# Designing an antibody Fv against a MoaD/ThiS family protein

The target is a MoaD/ThiS family protein from Solidesulfovibrio, possibly one domain of it.

Target sequence: MSRAVSVRLLAGLARQAASAPPDGRLDLADGETVASLAARCGVDPAAVGTVLVNGRAAGPEVRLAPGDDVVFVPPITGG

Starting Fv, numbered sequentially along each chain: VH: DVQLQESGPSLVKPSQTLSLTCSVTGDSITSRGWSWIRKFPGNRLEYMGYVSNDGDTHYNPSLKSRISITRDTSKNQYYLDLNSVTTEDTATYYCANDNLKYWGQGTLVTVSA VL: DIVLTQSPATLSVTPGNSVSLSCRASQSILELVHWYQQKSHESPRLLIKYADELMSGIPSRFRGRGRGTRFRLSINSVETEDFGMYFCQQSLGDPPTFGGGTKLEIK

Structure prediction before any mutation:
């Protein structure tokens, strides 16, 4: 079966990410990280507050594995 | 298909250590993280902590001084140790994967003298 | 901790009627809320993740919505197998937390 991850771009990030997969699944490249996945989805790293991998905060260097659930969260500010 | 099964004693005396095992089939425990959750009488659920695919742990701060989650990759099992239990630790204990999609059946642990 | 408050605590319904369950967060959690069903003597079952994404195998009569601090789980035309407890859970804050539950029971 495919080596895919599940990707969700919350609210404002979805509008920016023209390359985001329509079914929320993206085949995992060898050595894929949070940062490289964001680039493939067209997400500006500066627009992301937090990335959750399997429900936990993950930095840009974190390597992804098949079956990971990746959520890009915009900054959570008082406004 | 991923399946999880809790095992361990159903009765533990106060001040002792509650020790549970989760046996995982259908996935390697090094491929992702794994969690422990408990449900108290009265339907209150509490997230206890997890062990990551790399073996790192993260615990609910309310339990941090008493909890330990470990794993044995050769047996494809991970474990919960909860020290210095009281009757307030009586609950049904569940193992689950890190995104809480796959849960074990749960095991009731009663803490009583 | 982020507190999730579910209401009502108990909801009595005749099969065939529709219901809506509420979950309110003590602070914004964006759409990072998930809904579980737990029937008697069973483990929790994930129904909906990220407020509105229905899990595979869950009947389409279940629908979630909400963002920020207010979330709802709707069940169109309740069936007898739907009775049980329903919990919301947030995954933005550390630790993850659950609501106190809504018991869905037959009227």
């Amino acid at each position: 079966m495919s080596r895919a991850v599940s990707v969700r771009l919350l609210a404002g990030l979805a509008r920016q990410a023209a390359s985001a997969p329509p079914d929320g699944r993206l085949d995992l490249a060898d050595g894929e990280t949070v940062a490289s996945l964001a680039a493939r989805c067209g997400v500006d790293p500066a627009a992301v507050g937090t990335v959750l991998v399997n429900g936990r905060a993950a930095g840009p260097e974190v390597r992804l594995a098949p079956g990971d659930d990746v959520v890009f969260v915009p900054p959570i500010t008082g406004g | 298909d991923v399946q999880l099964q809790e095992s361990g004693p159903s009765l533990v005396k106060p001040s002792q250590t509650l020790s549970l095992t989760c046996s995982v089939t259908g996935d390697s425990i090094t491929s992702r993280g794994w969690s422990w959750i408990r449900k108290f009488p009265g339907n209150r659920l509490e997230y206890m902590g997890y062990v990551s695919n790399d073996g790192d742990t993260h615990y609910n701060p309310s339990l941090k001084s008493r909890i330990s989650i470990t794993r044995d990759t050769s047996k494809n099992q991970y474990y919960l140790d909860l020290n210095s239990v009281t009757t307030e630790d009586t609950a049904t204990y569940y193992c689950a994967n890190d995104n809480l999609k796959y849960w074990g059946q749960g095991t009731l642990v009663t803490v009583s003298a | 901790d982020i507190v999730l408050t579910q209401s009502p605590a108990t909801l009595s319904v005749t099969p065939g009627n529709s219901v809506s369950l509420s979950c309110r967060a003590s602070q914004s959690i964006l759409e990072l809320v998930h809904w579980y069903q737990q029937k008697s003597h069973e483990s929790p079952r994930l129904l909906i993740k990220y407020a509105d994404e229905l899990m595979s195998g869950i009947p389409s009569r279940f629908r979630g919505r909400g963002r920020g601090t207010r979330f709802r789980l709707s069940i169109n035309s309740v069936e007898t197998e739907d009775f049980g407890m329903y919990f919301c859970q947030q995954s933005l804050g550390d630790p993850p937390t659950f609501g106190g539950g809504t018991k869905l029971e037959i009227k």

All structures and binding changes here are a computational model's predictions, not experimental observations.

## The light-chain loops

The first candidate, light-chain Y50→S + L92→Y, is predicted to disfavor binding, so the starting design remains the baseline. Light-chain Y50 lies against target R8, D69 and V71 and hydrogen-bonds to D69, while light-chain L92 rests on target I76. The candidate has no reliable docked structure. Serine probably cannot cover the ring's surface, but either substitution could be responsible.

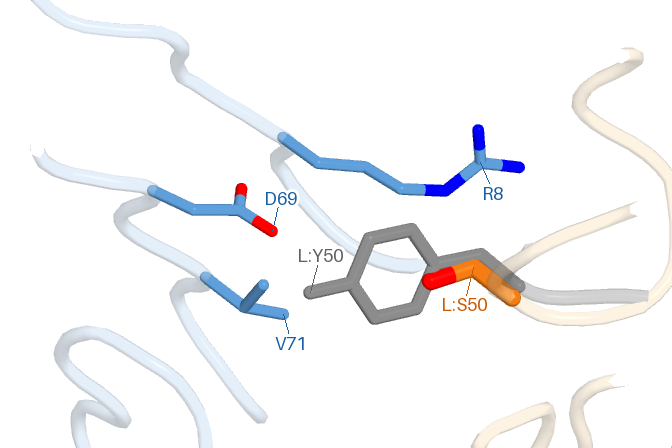
Light-chain Y50→S, overlaid on the baseline pose near target R8, D69 and V71, with the old side chain gray, the new one orange and target residues blue. These views use one predicted model apiece and draw its polar contacts as dashes; a bond that most other predictions lack is treated as absent in the text.

Predicted affinity decreases following light-chain L32→F. This CDR-L1 leucine sits against target L10 and L52, and with phenylalanine the complex cannot be placed confidently. Both side chains are hydrophobic, so shape is the likelier problem: a rigid ring may not fit where a branched chain does.

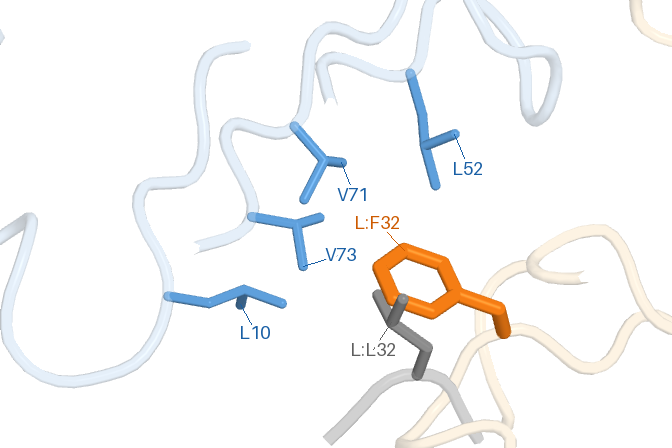
Light-chain L32→F with target L10, L52, V71 and V73.

With light-chain P96→R, computed affinity roughly matches the baseline. The CDR-L3 proline has no consistent target contact here, whereas arginine hydrogen-bonds to the backbone of target N54. Light-chain E31 also gains a salt bridge to target R8, but light-chain L32 leaves target L52 and light-chain Y50 loses its hydrogen bond to target D69. The gains and losses seem to cancel, and proline stays.

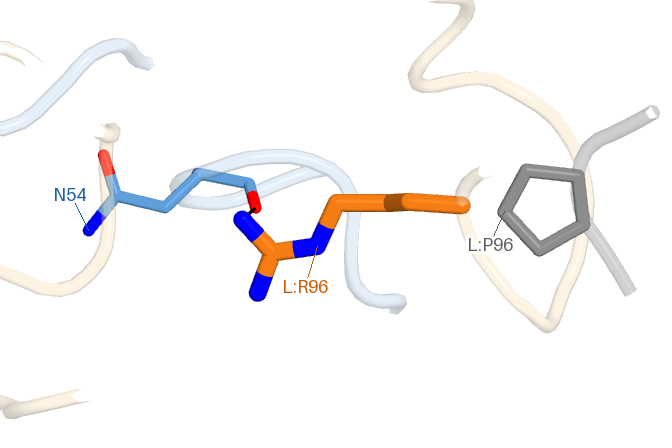
Light-chain P96→R with target N54.

## Around target N54, G55 and R56

Heavy-chain N99→A in CDR-H3 is predicted to favor binding. The asparagine makes no stable contact, while alanine nestles against target N54. A methyl group plausibly fits this spot without the cost of desolvating an unpaired amide. This candidate becomes the baseline.

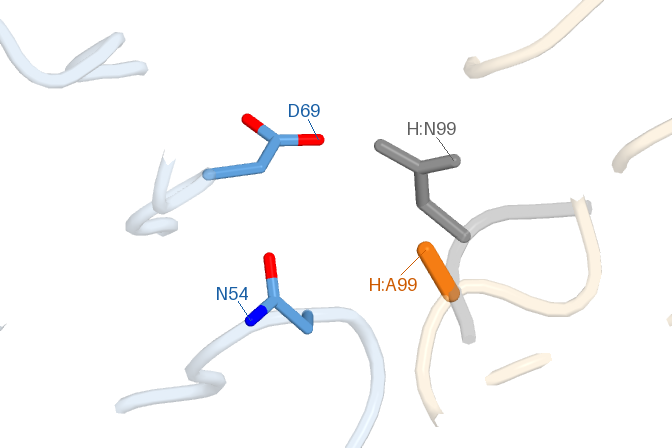
Heavy-chain N99→A with target N54 and D69.

Following heavy-chain Y50→D, modelled affinity falls sharply. The CDR-H2 tyrosine lies against target R56; aspartate forms a salt bridge with that arginine instead, and the binder shifts position. Complementary charge sounds attractive, but it apparently cannot replace a broad aromatic face against the arginine side chain.

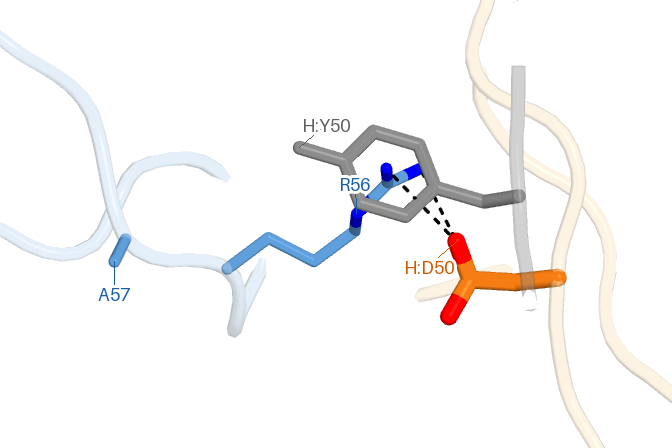
Heavy-chain Y50→D with target R56 and A57.

The candidate light-chain S91→M + L92→F has much lower predicted affinity than the baseline. In CDR-L3, S91 sits against target G55 and L92 against target I76, and no dependable binding mode emerges once both are enlarged. A serine close to a glycine may have little room to grow, though the pair leaves the cause open.

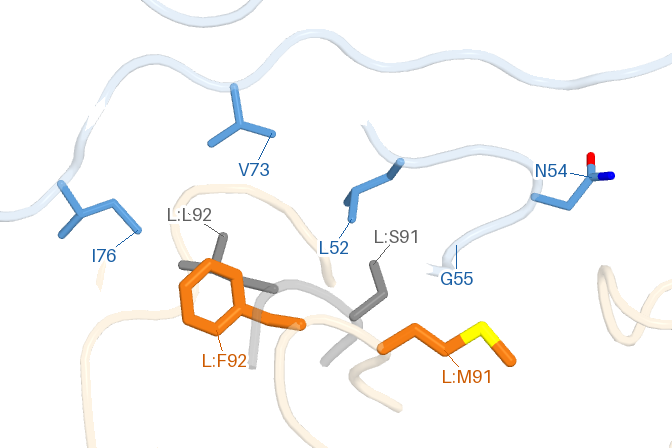
Light-chain S91→M + L92→F with target L52, N54, G55, V73 and I76.

Heavy-chain D98→W + A99→Q strongly disfavors binding in the model. Heavy-chain D98 touches and hydrogen-bonds to target N54 and has a backbone hydrogen bond with target R56, while heavy-chain A99 also contacts N54. The candidate's placement is uncertain. Added bulk could crowd this part of CDR-H3, and tryptophan removes the carboxylate as well.

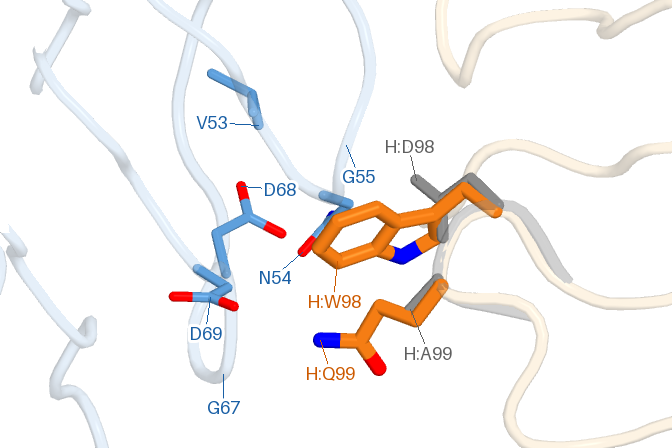
Heavy-chain D98→W + A99→Q, overlaid on the baseline pose near target N54, G55, D68 and D69.

## CDR-H2 and the light-chain contacts

Expected affinity drops steeply after heavy-chain Y50→P + light-chain L92→F. These replace the ring on target R56 and the leucine on target I76, and no convincing complex results. Proline could also distort the binder's backbone. Light-chain L92 has changed only alongside other residues, so its own tolerance for a ring is unresolved.

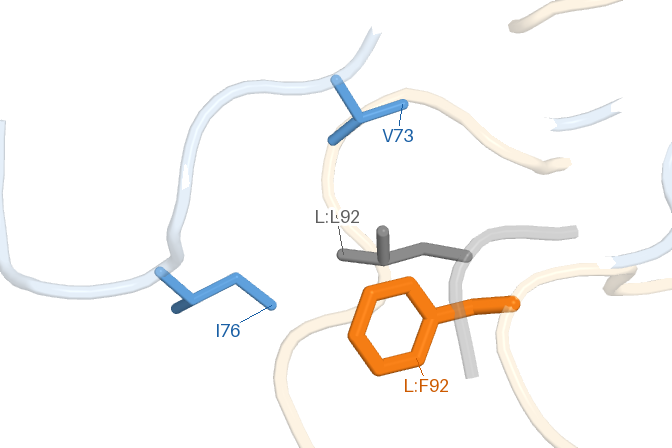
Light-chain L92→F with target V73 and I76.

For light-chain K49→Y, computed affinity is far below the baseline. This framework lysine forms a salt bridge with target D69, which tyrosine cannot reproduce, and the candidate fails to dock with confidence. The result suggests that the charge matters, even though it comes from outside the CDRs.

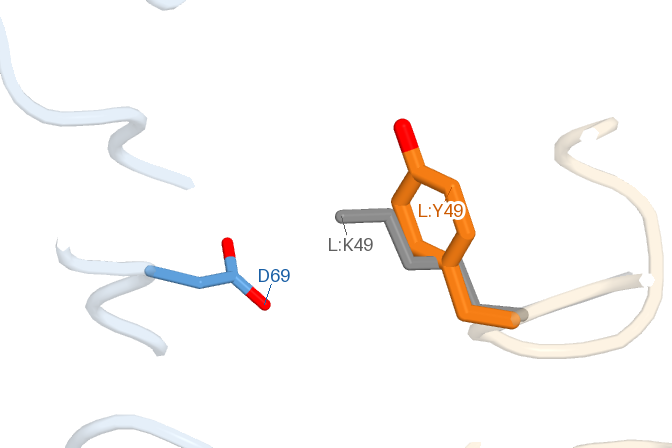
Light-chain K49→Y with target D69.

Heavy-chain Y50→K is predicted to disfavor binding strongly. It swaps the ring beside target R56 for a positive charge, and the model finds no trustworthy arrangement. Repulsion may contribute, but aspartate fares badly here too, so losing the aromatic surface is the more economical explanation.

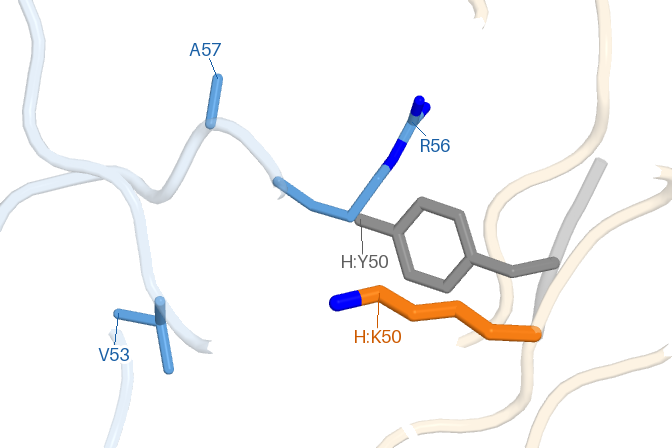
Heavy-chain Y50→K with target V53, R56 and A57.

## The heavy-chain loops

Predicted affinity increases following heavy-chain S31→N + S52→R. Position 31 in CDR-H1 only grazes target A65 with either residue. In CDR-H2, S52 has no lasting contact, whereas the longer arginine forms a salt bridge with target E61 and lies against target V62. The contacts point toward the arginine, although it is not tested alone. Both substitutions join A99 in the new baseline.

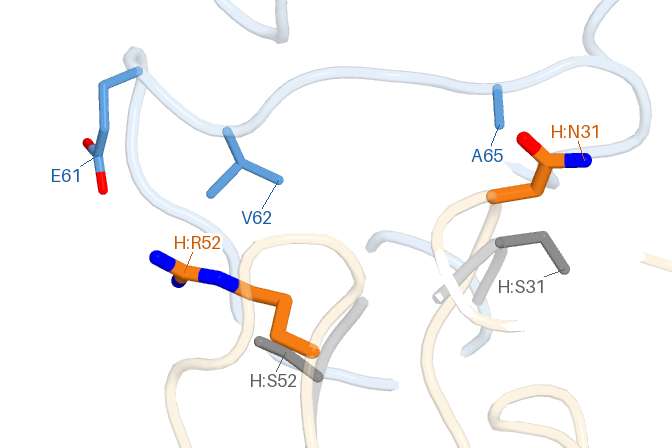
Heavy-chain S31→N + S52→R with target E61, V62 and A65.

With heavy-chain N31→S + A99→S, modelled affinity is lower than the baseline. Position 31 still just brushes target A65, and serine at 99 still contacts target N54, so the contacts do not explain the decline. A preference for a nonpolar residue at 99 would fit the earlier asparagine result, but the reversion at 31 could also matter.

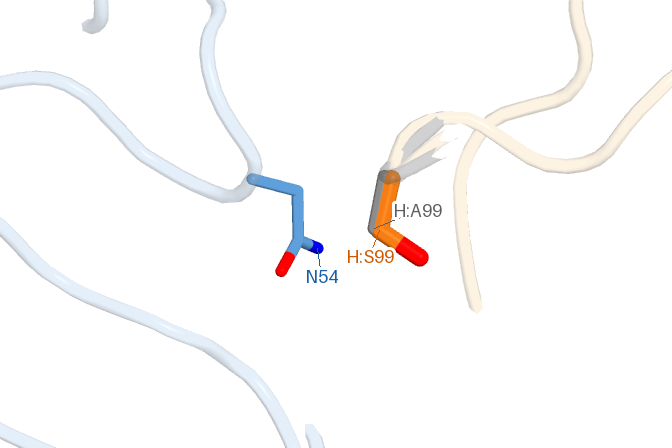
Heavy-chain A99→S with target N54.

## CDR-L3 and the region facing target R8 and D69

Light-chain P96→L is predicted to disfavor binding. In the current baseline the proline rests on target R56, and leucine does too. However, light-chain S91 loses contact with target G55, and light-chain D94 loses its salt bridge to R56. Proline may help arrange these neighbors, although arginine's neutral result in the starting design suggests it is not indispensable.

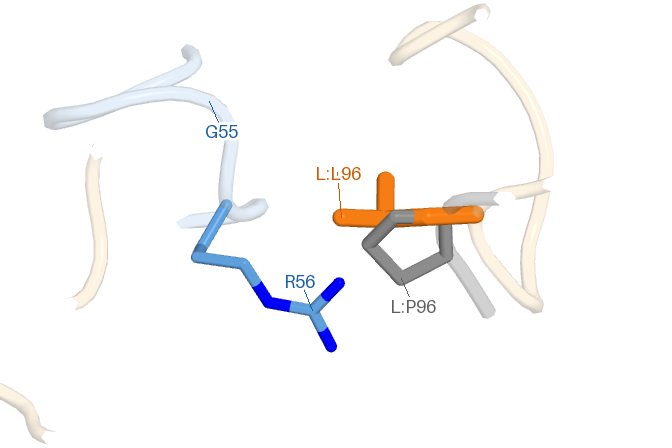
Light-chain P96→L with target G55 and R56.

Computed affinity decreases following light-chain S28→D + K49→F. Aspartate at 28 reaches target I76, where serine has no regular contact. Phenylalanine at 49 removes a like charge near target R8, but gives up the salt bridge to target D69 and makes no steady contact itself. Target R56 also gains a hydrogen bond from heavy-chain Y47 and loses its salt bridge with light-chain D94. The decline is consistent with K49→Y, without isolating position 49.

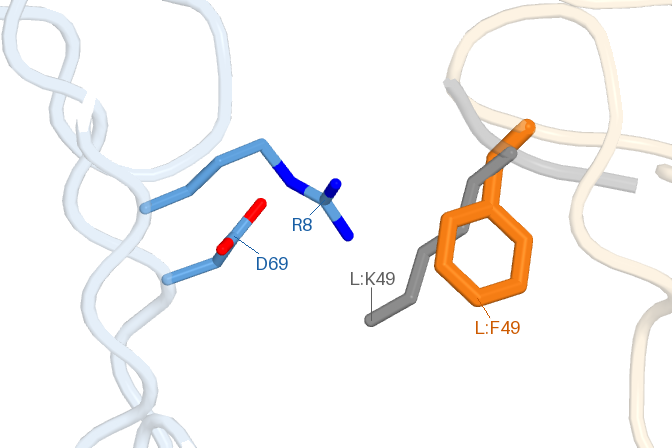
Light-chain K49→F with target R8 and D69.

The light-chain E53→T candidate about matches the baseline in predicted affinity. The CDR-L2 glutamate forms a salt bridge with target R8, which threonine scarcely reaches, and heavy-chain R52 also slips off target V62. This salt bridge therefore seems to contribute little, perhaps because water competes for it. The baseline keeps glutamate.

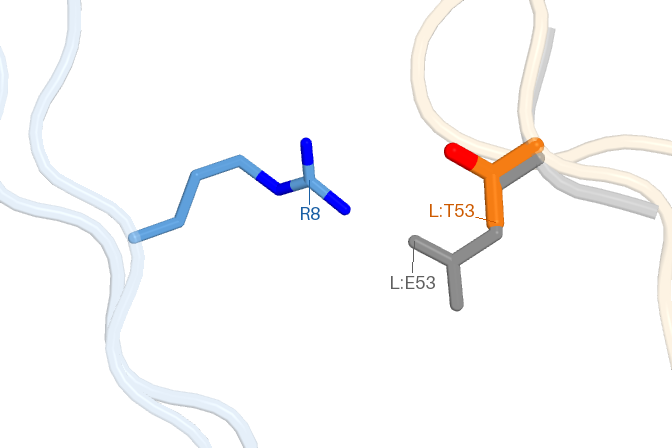
Light-chain E53→T with target R8.

Heavy-chain R32→S + light-chain Y50→F is expected to disfavor binding strongly. Heavy-chain R32 forms a salt bridge with target D68 and hydrogen-bonds to the backbone of target P66; serine merely skims target A65 and P66. Phenylalanine keeps the ring contacts with target R8, D69 and V71 but lacks the hydroxyl that bonds to D69.

The binder also moves. Heavy-chain Y47 trades packing on target R56 for a hydrogen bond, and heavy-chain D98 gains a salt bridge to R56, while heavy-chain A99 leaves target N54 and light-chain L32 leaves target L52. The lost polar anchors probably help orient the Fv, but their shares cannot be separated.

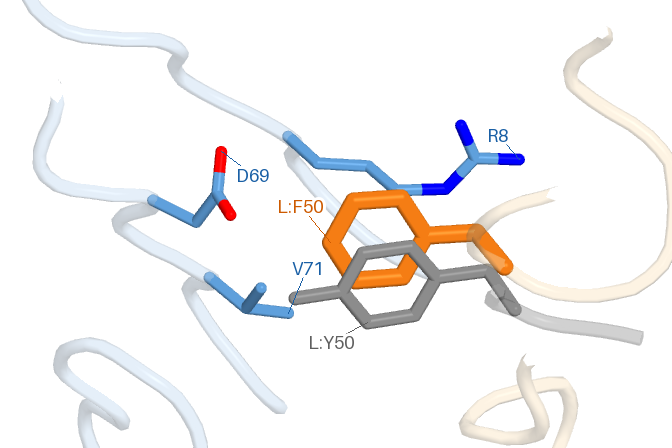
Light-chain Y50→F with target R8, D69 and V71.

After light-chain E53→W, predicted affinity falls far below the baseline. The glutamate that pairs with target R8 gives way to a large indole, and no credible docking remains. Since threonine gives up the same salt bridge at little cost, bulk is a likelier cause than lost charge.

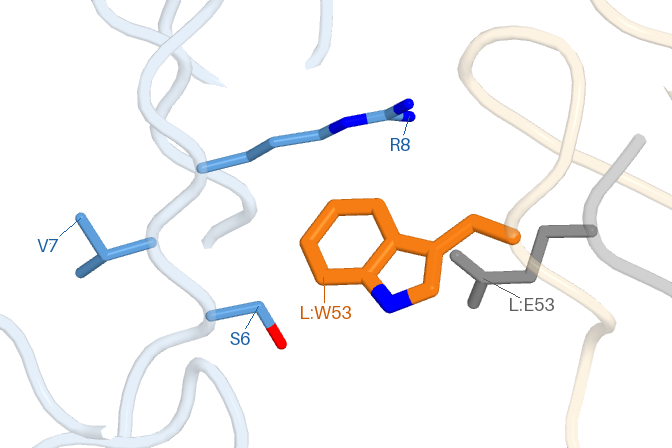
Light-chain E53→W with target S6, V7 and R8.

## The whole interface

The best design carries heavy-chain S31→N + S52→R + N99→A, with the light chain unchanged. It is predicted to bind far better than the starting Fv, with moderate confidence in the modelled interface.

Final sequence: VH: DVQLQESGPSLVKPSQTLSLTCSVTGDSITNRGWSWIRKFPGNRLEYMGYVRNDGDTHYNPSLKSRISITRDTSKNQYYLDLNSVTTEDTATYYCANDALKYWGQGTLVTVSA VL: DIVLTQSPATLSVTPGNSVSLSCRASQSILELVHWYQQKSHESPRLLIKYADELMSGIPSRFRGRGRGTRFRLSINSVETEDFGMYFCQQSLGDPPTFGGGTKLEIK

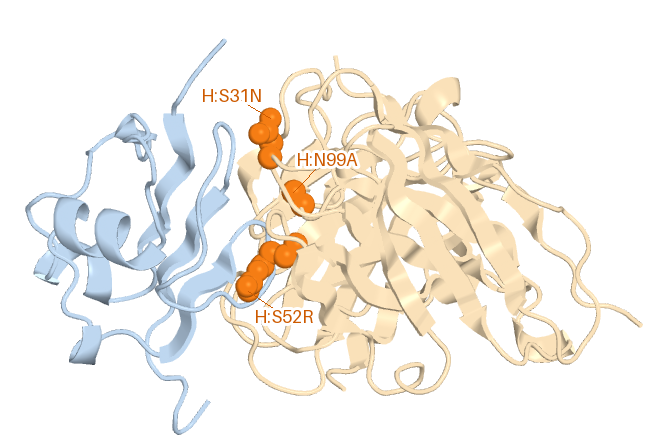
The final complex, with the target pale blue, the binder pale orange and side chains that differ from the start as orange spheres.

The predictions favor an aromatic ring at heavy-chain 50 against target R56, and compact residues against target N54: aspartate at heavy-chain 98 and alanine at 99. The target's acidic residues appear to suit long, positive side chains, with light-chain K49 at D69, heavy-chain R52 at E61 and heavy-chain R32 at D68. The support for both arginines comes from paired substitutions.

On the light chain, the predictions favor leucine at 32 against target L10 and L52. Paired substitutions also argue for keeping Y50 across target R8, D69 and V71, S91 beside target G55 and L92 on target I76. Light-chain 53 accepts glutamate or threonine, and proline at light-chain 96 does better than leucine.

What the predictions discourage is an aromatic ring at light-chain 32, 49 or 53, extra bulk across heavy-chain 98 and 99 or light-chain 91 and 92, and trading heavy-chain Y50 for a charge of either sign. The favored designs add contacts from previously idle positions while leaving the existing anchors in place.